Side-chain swaps in a minibinder for coenzyme F420 hydrogenase

The target is coenzyme F420 hydrogenase from Methanobacteriaceae, or possibly one domain of it: MTYDAEVLVIGCGNVLFKDDGFGPTTIKEIEEHLDERPLPDNVMTIDAGTSAPHYLFSLPNPMWKKLIILDIADFGGEPGEVRILSRDDVPQGKYQDPHSLSVADPLDLTEAEIVIIACQPEDVSSPYVVYGLSESVKKAMPKAIDMVYEQVEI

The starting design is a 75-residue minibinder: SPETDRRIRELLAALDAAMERAKERLPEFAPLIIEILRELRRFVASFQGGLPDDERRRLVAAFSRELGIIQAALQ

In silico complex, binder last:
Amino acid sequence: MTYDAEVLVIGCGNVLFKDDGFGPTTIKEIEEHLDERPLPDNVMTIDAGTSAPHYLFSLPNPMWKKLIILDIADFGGEPGEVRILSRDDVPQGKYQDPHSLSVADPLDLTEAEIVIIACQPEDVSSPYVVYGLSESVKKAMPKAIDMVYEQVEI
Amino acid sequence: SPETDRRIRELLAALDAAMERAKERLPEFAPLIIEILRELRRFVASFQGGLPDDERRRLVAAFSRELGIIQAALQ
């Protein structure tokens, strides 16, 4: 898989574990409403789950100019707070496979601009399966979507 | 490499076994878990072609870890 687009909007996380489903759930919401709120032609959405970030980020496409990542993060905010984080705000190795033969952080492999639209979780239920976002994170999703539409234009 | 190919086959089998275990352990969530496991299986099956062996080994390790997370939830 090569994901041939200039801009990728990537939902990361695991829907089995409550707020860890924020990224994929937000992607699904965007995709369900593309008829009424289209994305530019150079943009591709990706429901990456937990596994595809290792596949996707470790095999970068030189076509990529910008990666917009939807994920949860603990940045010390209130539950449901949404914030834009840069590559420098992400701990080294967050998306790195510990069994990789490469010592490089996969976010450092691409020349693309990295923007993380991060939601502060209320609760991540791993290892217990809890399907669905907490109310605070669910209420944050429209703001996160608006930020996606803003980021794809710049 | 033959070793990497064997690990891929073992991972595919482990994914199939996890689908059956989801039906036994968490039947109300089994359709969701199986959907996730089928997507993982689709990626793993694609490793059989075209990629350098070191990339395939890395991906096998990454996807084995993701399966392990789901397997822990099935305990």
């Amino acid at each position: 898989m090569t994901y041939d687009a200039e801009v990728l909007v990537i939902g990361c996380g695991n829907v089995l574990f409550k707020d860890d489903g924020f990224g994929p759930t937000t992607i699904k919401e965007i995709e369900e409403h593309l008829d009424e709120r289209p994305l530019p032609d150079n943009v591709m959405t990706i429901d990456a789950g937990t596994s595809a970030p290792h596949y996707l980020f470790s095999l970068p496409n030189p076509m990529w100019k910008k990666l917009i990542i939807l994920d949860i993060a603990d940045f010390g905010g209130e539950p449901g707070e949404v914030r834009i984080l840069s590559r420098d705000d992400v701990p080294q190795g967050k998306y790195q496979d510990p069994h990789s033969l490469s010592v490089a952080d996969p976010l450092d492999l691409t020349e693309a601009e990295i923007v993380i639209i991060a939601c502060q979780p209320e609760d991540v239920s791993s290892p217990y399966v809890v399907y669905g976002l907490s109310e605070s994170v669910k209420k944050a999703m429209p703001k996160a979507i608006d930020m996606v539409y803003e980021q794809v234009e710049i | 490499s033959p070793e990497t190919d064997r690990r891929i086959r073992e991972l595919l089998a482990a994914l199939d076994a996890a689908m059956e275990r989801a039906k036994e352990r968490l039947p109300e969530f089994a359709p969701l878990i199986i959907e996730i496991l089928r997507e993982l299986r689709r990626f793993v099956a694609s490793f059989q072609g075209g990629l350098p062996d070191d990339e395939r080994r890395r991906l096998v390790a990454a996807f084995s870890r993701e399966l392990g997370i789901i397997q822990a939830a099935l305990q």

The site is built mostly from loops and short helical stretches. At one end, target Val15, Leu16, Phe17, Val129 and Tyr131 form a hydrophobic patch. Target Thr50 and Ser51 offer hydroxyl groups in the middle, and beyond them lie Pro53, His54, Tyr55 and Phe57. The binder meets this surface with its second and third helices.

All structures and binding changes here are computed predictions, with no measurement to confirm them. Each candidate is made from the best design so far, called the parent, and is compared with it.

The predicted outcome for Leu59Tyr, with the parent as the point of comparison, is a loss. Binder Leu59, on helix 3, rests against target Tyr55, whereas the tyrosine variant cannot be placed reliably on the target. The larger, more rigid ring may not fit the space that leucine fills.

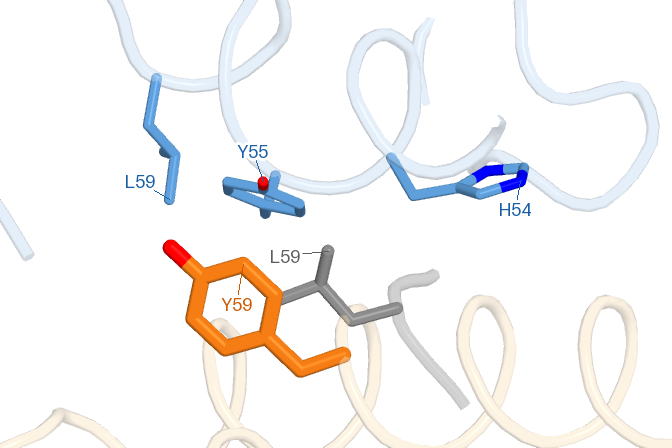
Binder swap Leu59Tyr, with the old side chain in gray, the new one in orange, and target His54, Tyr55 and Leu59 in blue. These views use one predicted model apiece and draw its polar contacts as dashes; only those that persist from model to model count as bonds in the text.

Leu40Gln is predicted to make a tighter binder than the parent. Leu40, on helix 2, lies against target Ser51 but has nothing to offer a polar group. Glutamine keeps that contact and adds a hydrogen bond to the serine, which plausibly outweighs the packing lost between binder Glu66 and target Thr50. This candidate becomes the parent.

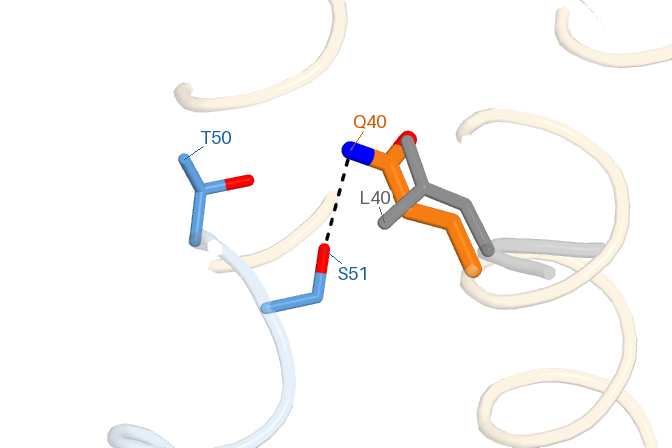
Leu40Gln beside target Thr50 and Ser51.

Against the target, the Ile70Ser variant is predicted to perform far worse than the parent. Ile70, on helix 3, only grazes target Asn14 and Leu16, yet with serine no dependable binding mode emerges. Such light contacts do not explain so large a loss, though isoleucine may also help hold the binder's helices together.

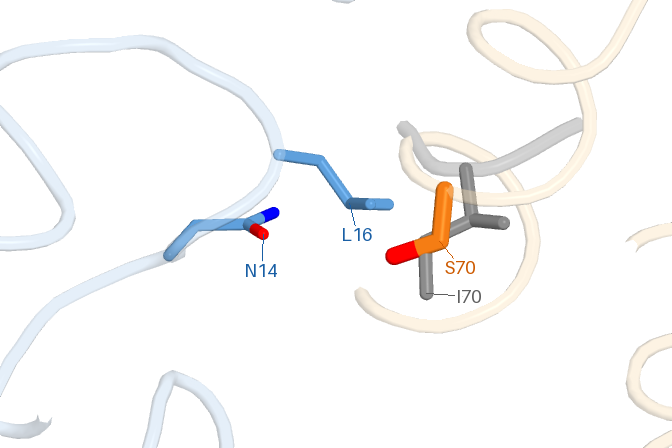
Ile70Ser beside target Asn14 and Leu16.

In this binder, Ala73Trp sharply reduces predicted binding. The methyl group of Ala73, near the end of helix 3, sits against target Phe17, and the tryptophan variant finds no convincing fit. An alanine in contact often marks a place where two surfaces come close, so there is probably no room for an indole ring.

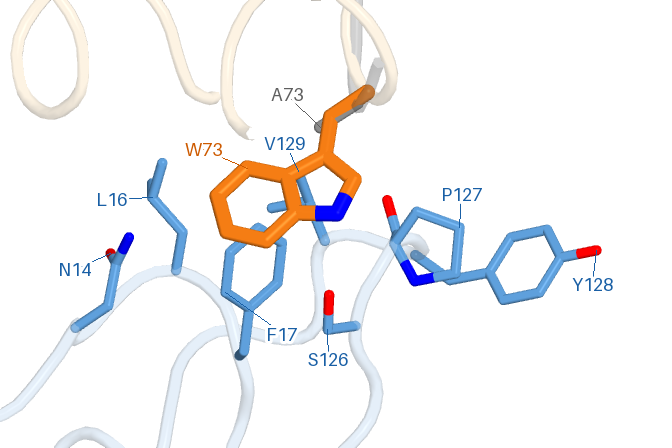
Ala73Trp laid onto the parent's pose, with target residues including Leu16, Phe17, Pro127 and Val129.

The Ile69Arg variant is expected to bind much less avidly than the parent. Ile69, one turn before Ala73, also leans on target Phe17, and with arginine the binder's placement becomes uncertain. Trading a compact hydrocarbon for a long chain ending in a broad guanidinium group may disrupt the packing in this parent.

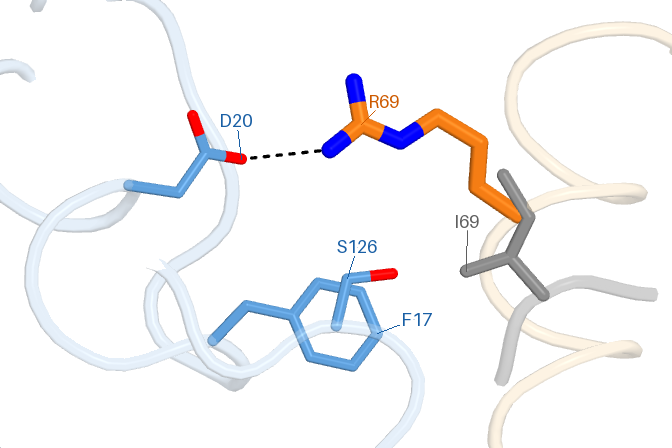
Ile69Arg beside target Phe17, Asp20 and Ser126.

With Arg58Phe in place, predicted binding falls. Arg58, on helix 3, hydrogen-bonds to target Ser58 and the His54 backbone in the starting design, but in the current parent it only brushes target Asp97 and Ser100. Phenylalanine settles against target Ser58 and Ser100, and binder Glu66 regains its packing with target Thr50. Added contact need not help: a nonpolar ring is probably a poor partner for these hydroxyls.

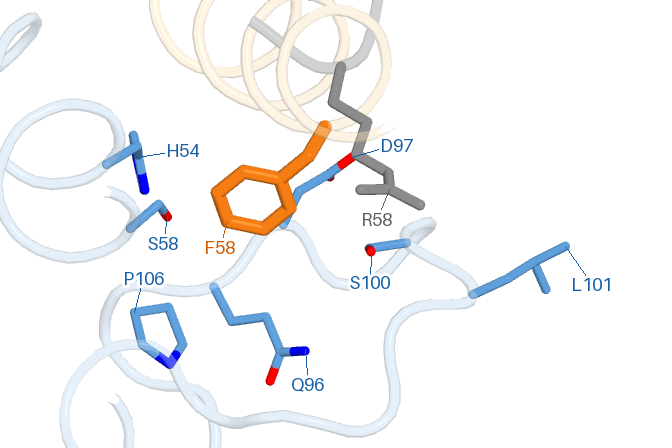
Arg58Phe among target residues including His54, Ser58, Asp97 and Ser100.

For Leu32His, the computed outcome relative to the parent is a large loss. Leu32, on helix 2, nestles among target Val15, Leu16 and Tyr131, while the histidine variant has no well-defined position on the target. A polar imidazole likely gives up favorable contact with water and gets little back from this greasy patch.

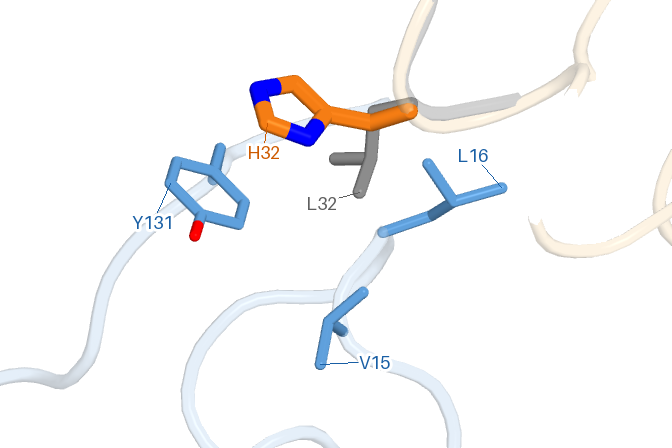
Leu32His laid onto the parent's pose, with target Val15, Leu16 and Tyr131.

Arg58Glu is predicted to give a looser binder than the parent. In place of arginine's faint contacts, glutamate hydrogen-bonds to target Ser100 and the backbone of Leu101 and Ser102, and binder Glu66 again meets target Thr50. These gains do not account for the result. A negative charge near target Asp97, or the cost of stripping water from a carboxylate, may outweigh them.

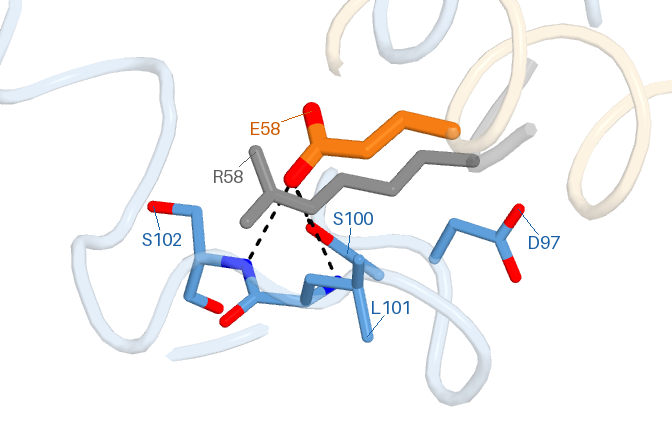
Arg58Glu beside target Asp97, Ser100, Leu101 and Ser102.

The Ile33Trp variant, as modelled, performs far worse against the target than the parent. Ile33, on helix 2, presses against target Leu16, and tryptophan leaves no trustworthy model of the complex. Both side chains are hydrophobic, so size and shape are the likelier problem.

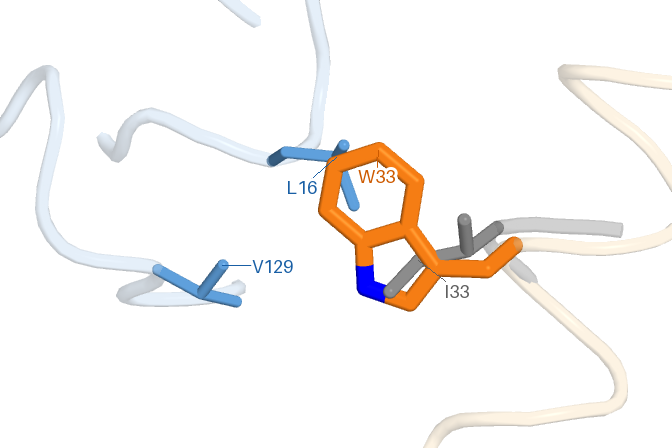
Ile33Trp laid onto the parent's pose, with target Leu16 and Val129.

In this binder, Glu66Asn does not appreciably alter predicted binding. Glu66, on helix 3, touches target His54 and hydrogen-bonds to it. The shorter asparagine instead lies against target Thr50 and bonds to its backbone. One polar contact seems to stand in for the other, and the parent keeps its glutamate.

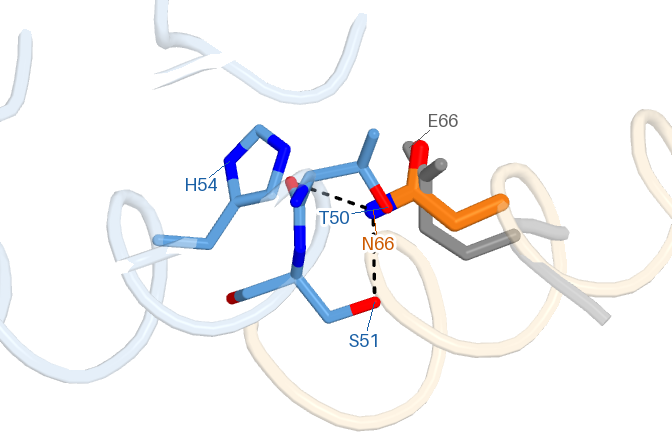
Glu66Asn beside target Thr50, Ser51 and His54.

The Ala61Leu variant is expected to bind about as well as the parent. Ala61, on helix 3, has no consistent contact with the target, and leucine only just reaches target Asp97. A hydrocarbon presumably gains little from skimming a carboxylate, and the swap is not kept.

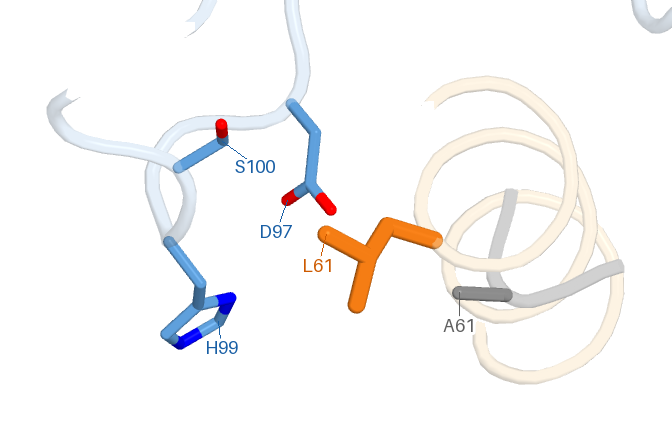
Ala61Leu beside target Asp97, His99 and Ser100.

With Glu55Ile in place, predicted binding rises greatly. Glu55, early in helix 3, makes only glancing contact with target Ser58 and Leu59. Isoleucine instead packs against target Phe57 and Leu109, and the binder shifts on the target. Binder Phe43 now meets target His54, binder Arg58 meets target Phe57, and binder Leu59 meets target Pro53. In exchange, target His54 loses its packing with binder Leu59 and Ala62 and its hydrogen bond to Glu66.

The likely lesson is that a nonpolar side chain can cover hydrophobic surface that a charged one cannot comfortably use, with part of the benefit perhaps coming from the rearranged neighbors. This candidate, carrying Gln40 and Ile55, becomes the parent.

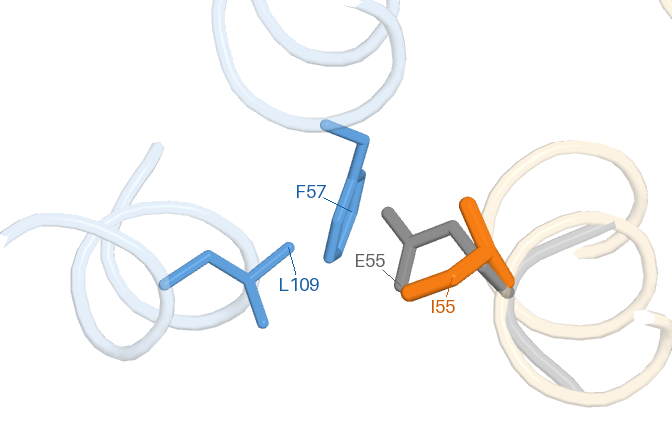
Glu55Ile with target Phe57 and Leu109, the old binder laid onto the new pose.

The predicted outcome for Ile69Lys, set against the parent, is a wash. Lysine lies against target Phe17 as isoleucine does, probably through its methylene groups, and the parent stays unchanged. Positive charge alone therefore seems not to explain the arginine result here, although both the side chain's shape and the parent's pose differ between the two candidates.

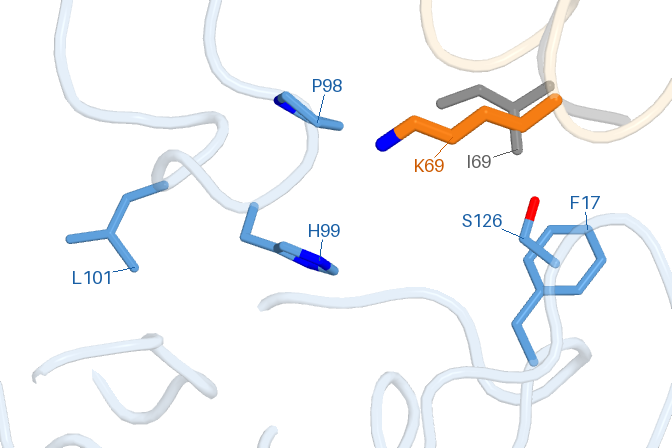
Ile69Lys among target residues including Phe17, Pro98 and His99.

Arg58Lys is expected to leave the binder neither tighter nor looser than the parent. In the shifted pose, Arg58 rests on target Phe57, hydrogen-bonds to the backbone of target Asp105 and forms a salt bridge with target Asp108. Lysine keeps the Phe57 contact and makes its salt bridge with Asp105. Either long, positive side chain appears to serve, and arginine stays.

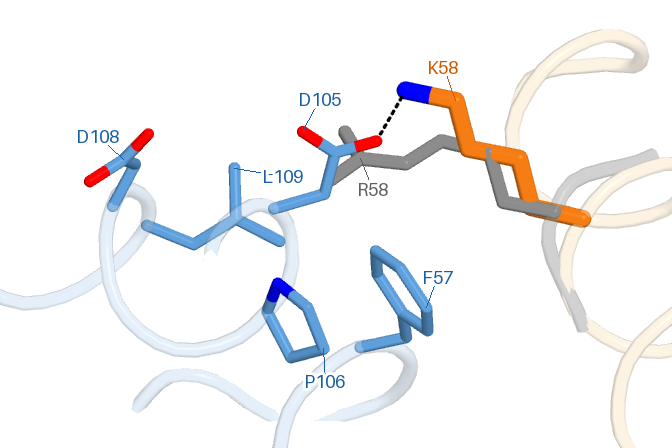
Arg58Lys among target residues including Phe57, Asp105 and Asp108.

Against the target, the Ala72Lys variant is computed to perform on par with the parent. At this position late in helix 3, both side chains merely skim target Pro127. The extra length probably extends into solvent, and the swap is not carried forward.

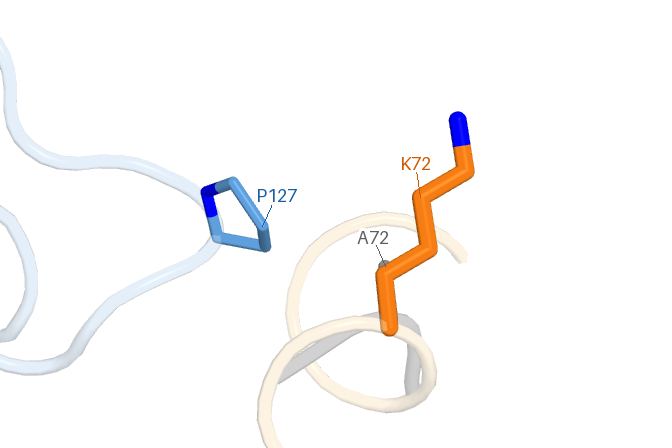
Ala72Lys beside target Pro127.

Together, Phe47Tyr and Ile69Lys boost predicted binding over the parent. Phe47, on helix 2, hardly reaches target His54, whereas tyrosine, with its added hydroxyl, hydrogen-bonds to it. At binder position 69, isoleucine's packing against target Phe17 gives way to light contacts between lysine and target Phe17 and Pro98. Since Ile69Lys alone is neutral in the same parent, Tyr47 is the likelier source of the gain, though it is not tried alone and the two could cooperate. Both swaps are kept.

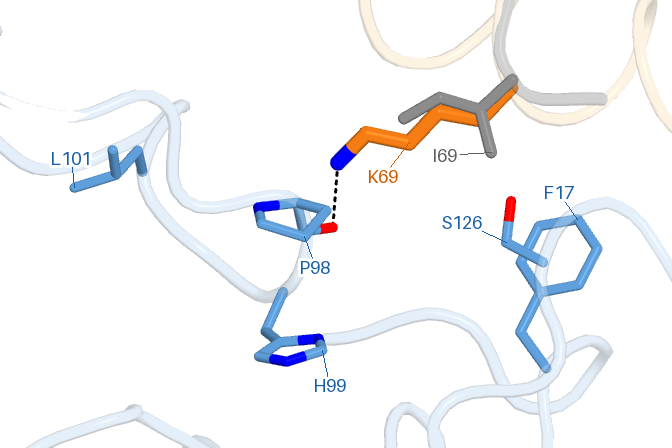
The Ile69Lys swap of the pair, with target Phe17, Pro98, His99, Leu101 and Ser126.

The best design overall carries Leu40Gln, Phe47Tyr, Glu55Ile and Ile69Lys: SPETDRRIRELLAALDAAMERAKERLPEFAPLIIEILREQRRFVASYQGGLPDDIRRRLVAAFSRELGKIQAALQ

It is predicted to bind far better than the starting design, and its interface is modelled with confidence. Some contacts have moved: binder Gln40 now hydrogen-bonds to target Thr50, and Ile55 is not among the main contacts, so its benefit may lie partly in the shifted pose.

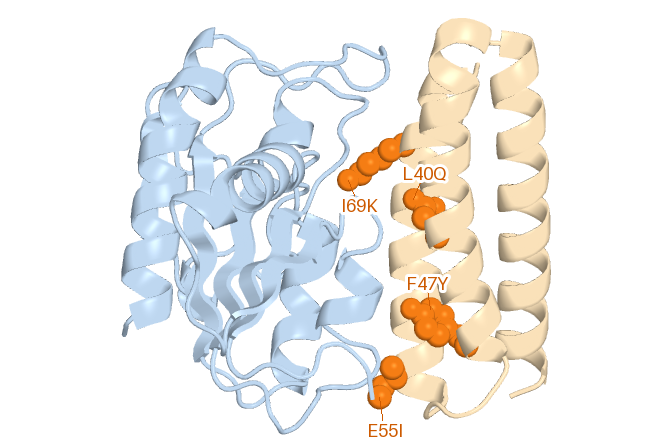
The whole final complex, with the target in pale blue, the binder in pale orange, and side chains that differ from the start as orange spheres.

For this target, the predictions favor closely fitted nonpolar side chains over the hydrophobic patch. Binder Leu32, Ile33, Ile36 and Ile70 gather around target Leu16, with Phe29 on target Val129 and the small Ala73 on target Phe17. Where the target offers polar groups, they favor hydrogen-bonding partners: Gln40 for target Thr50 or Ser51, and probably Tyr47 for target His54. Along the target stretch from Pro53 to Phe57, binder Phe43, Leu59, Ala62 and Phe63 supply the packing, and isoleucine is strongly preferred to glutamate at binder position 55.

The predictions also favor a long, positive side chain at binder position 58, while allowing some freedom at 61, 66 and 72. Position 69 accepts lysine in the shifted pose, although arginine fares badly in the earlier one. The swaps to avoid are those that crowd a close fit, as tryptophan at 33 or 73 and tyrosine at 59 appear to do, those that put histidine at 32 or serine at 70 into the hydrophobic cluster, and phenylalanine or glutamate at 58, even when they add contacts.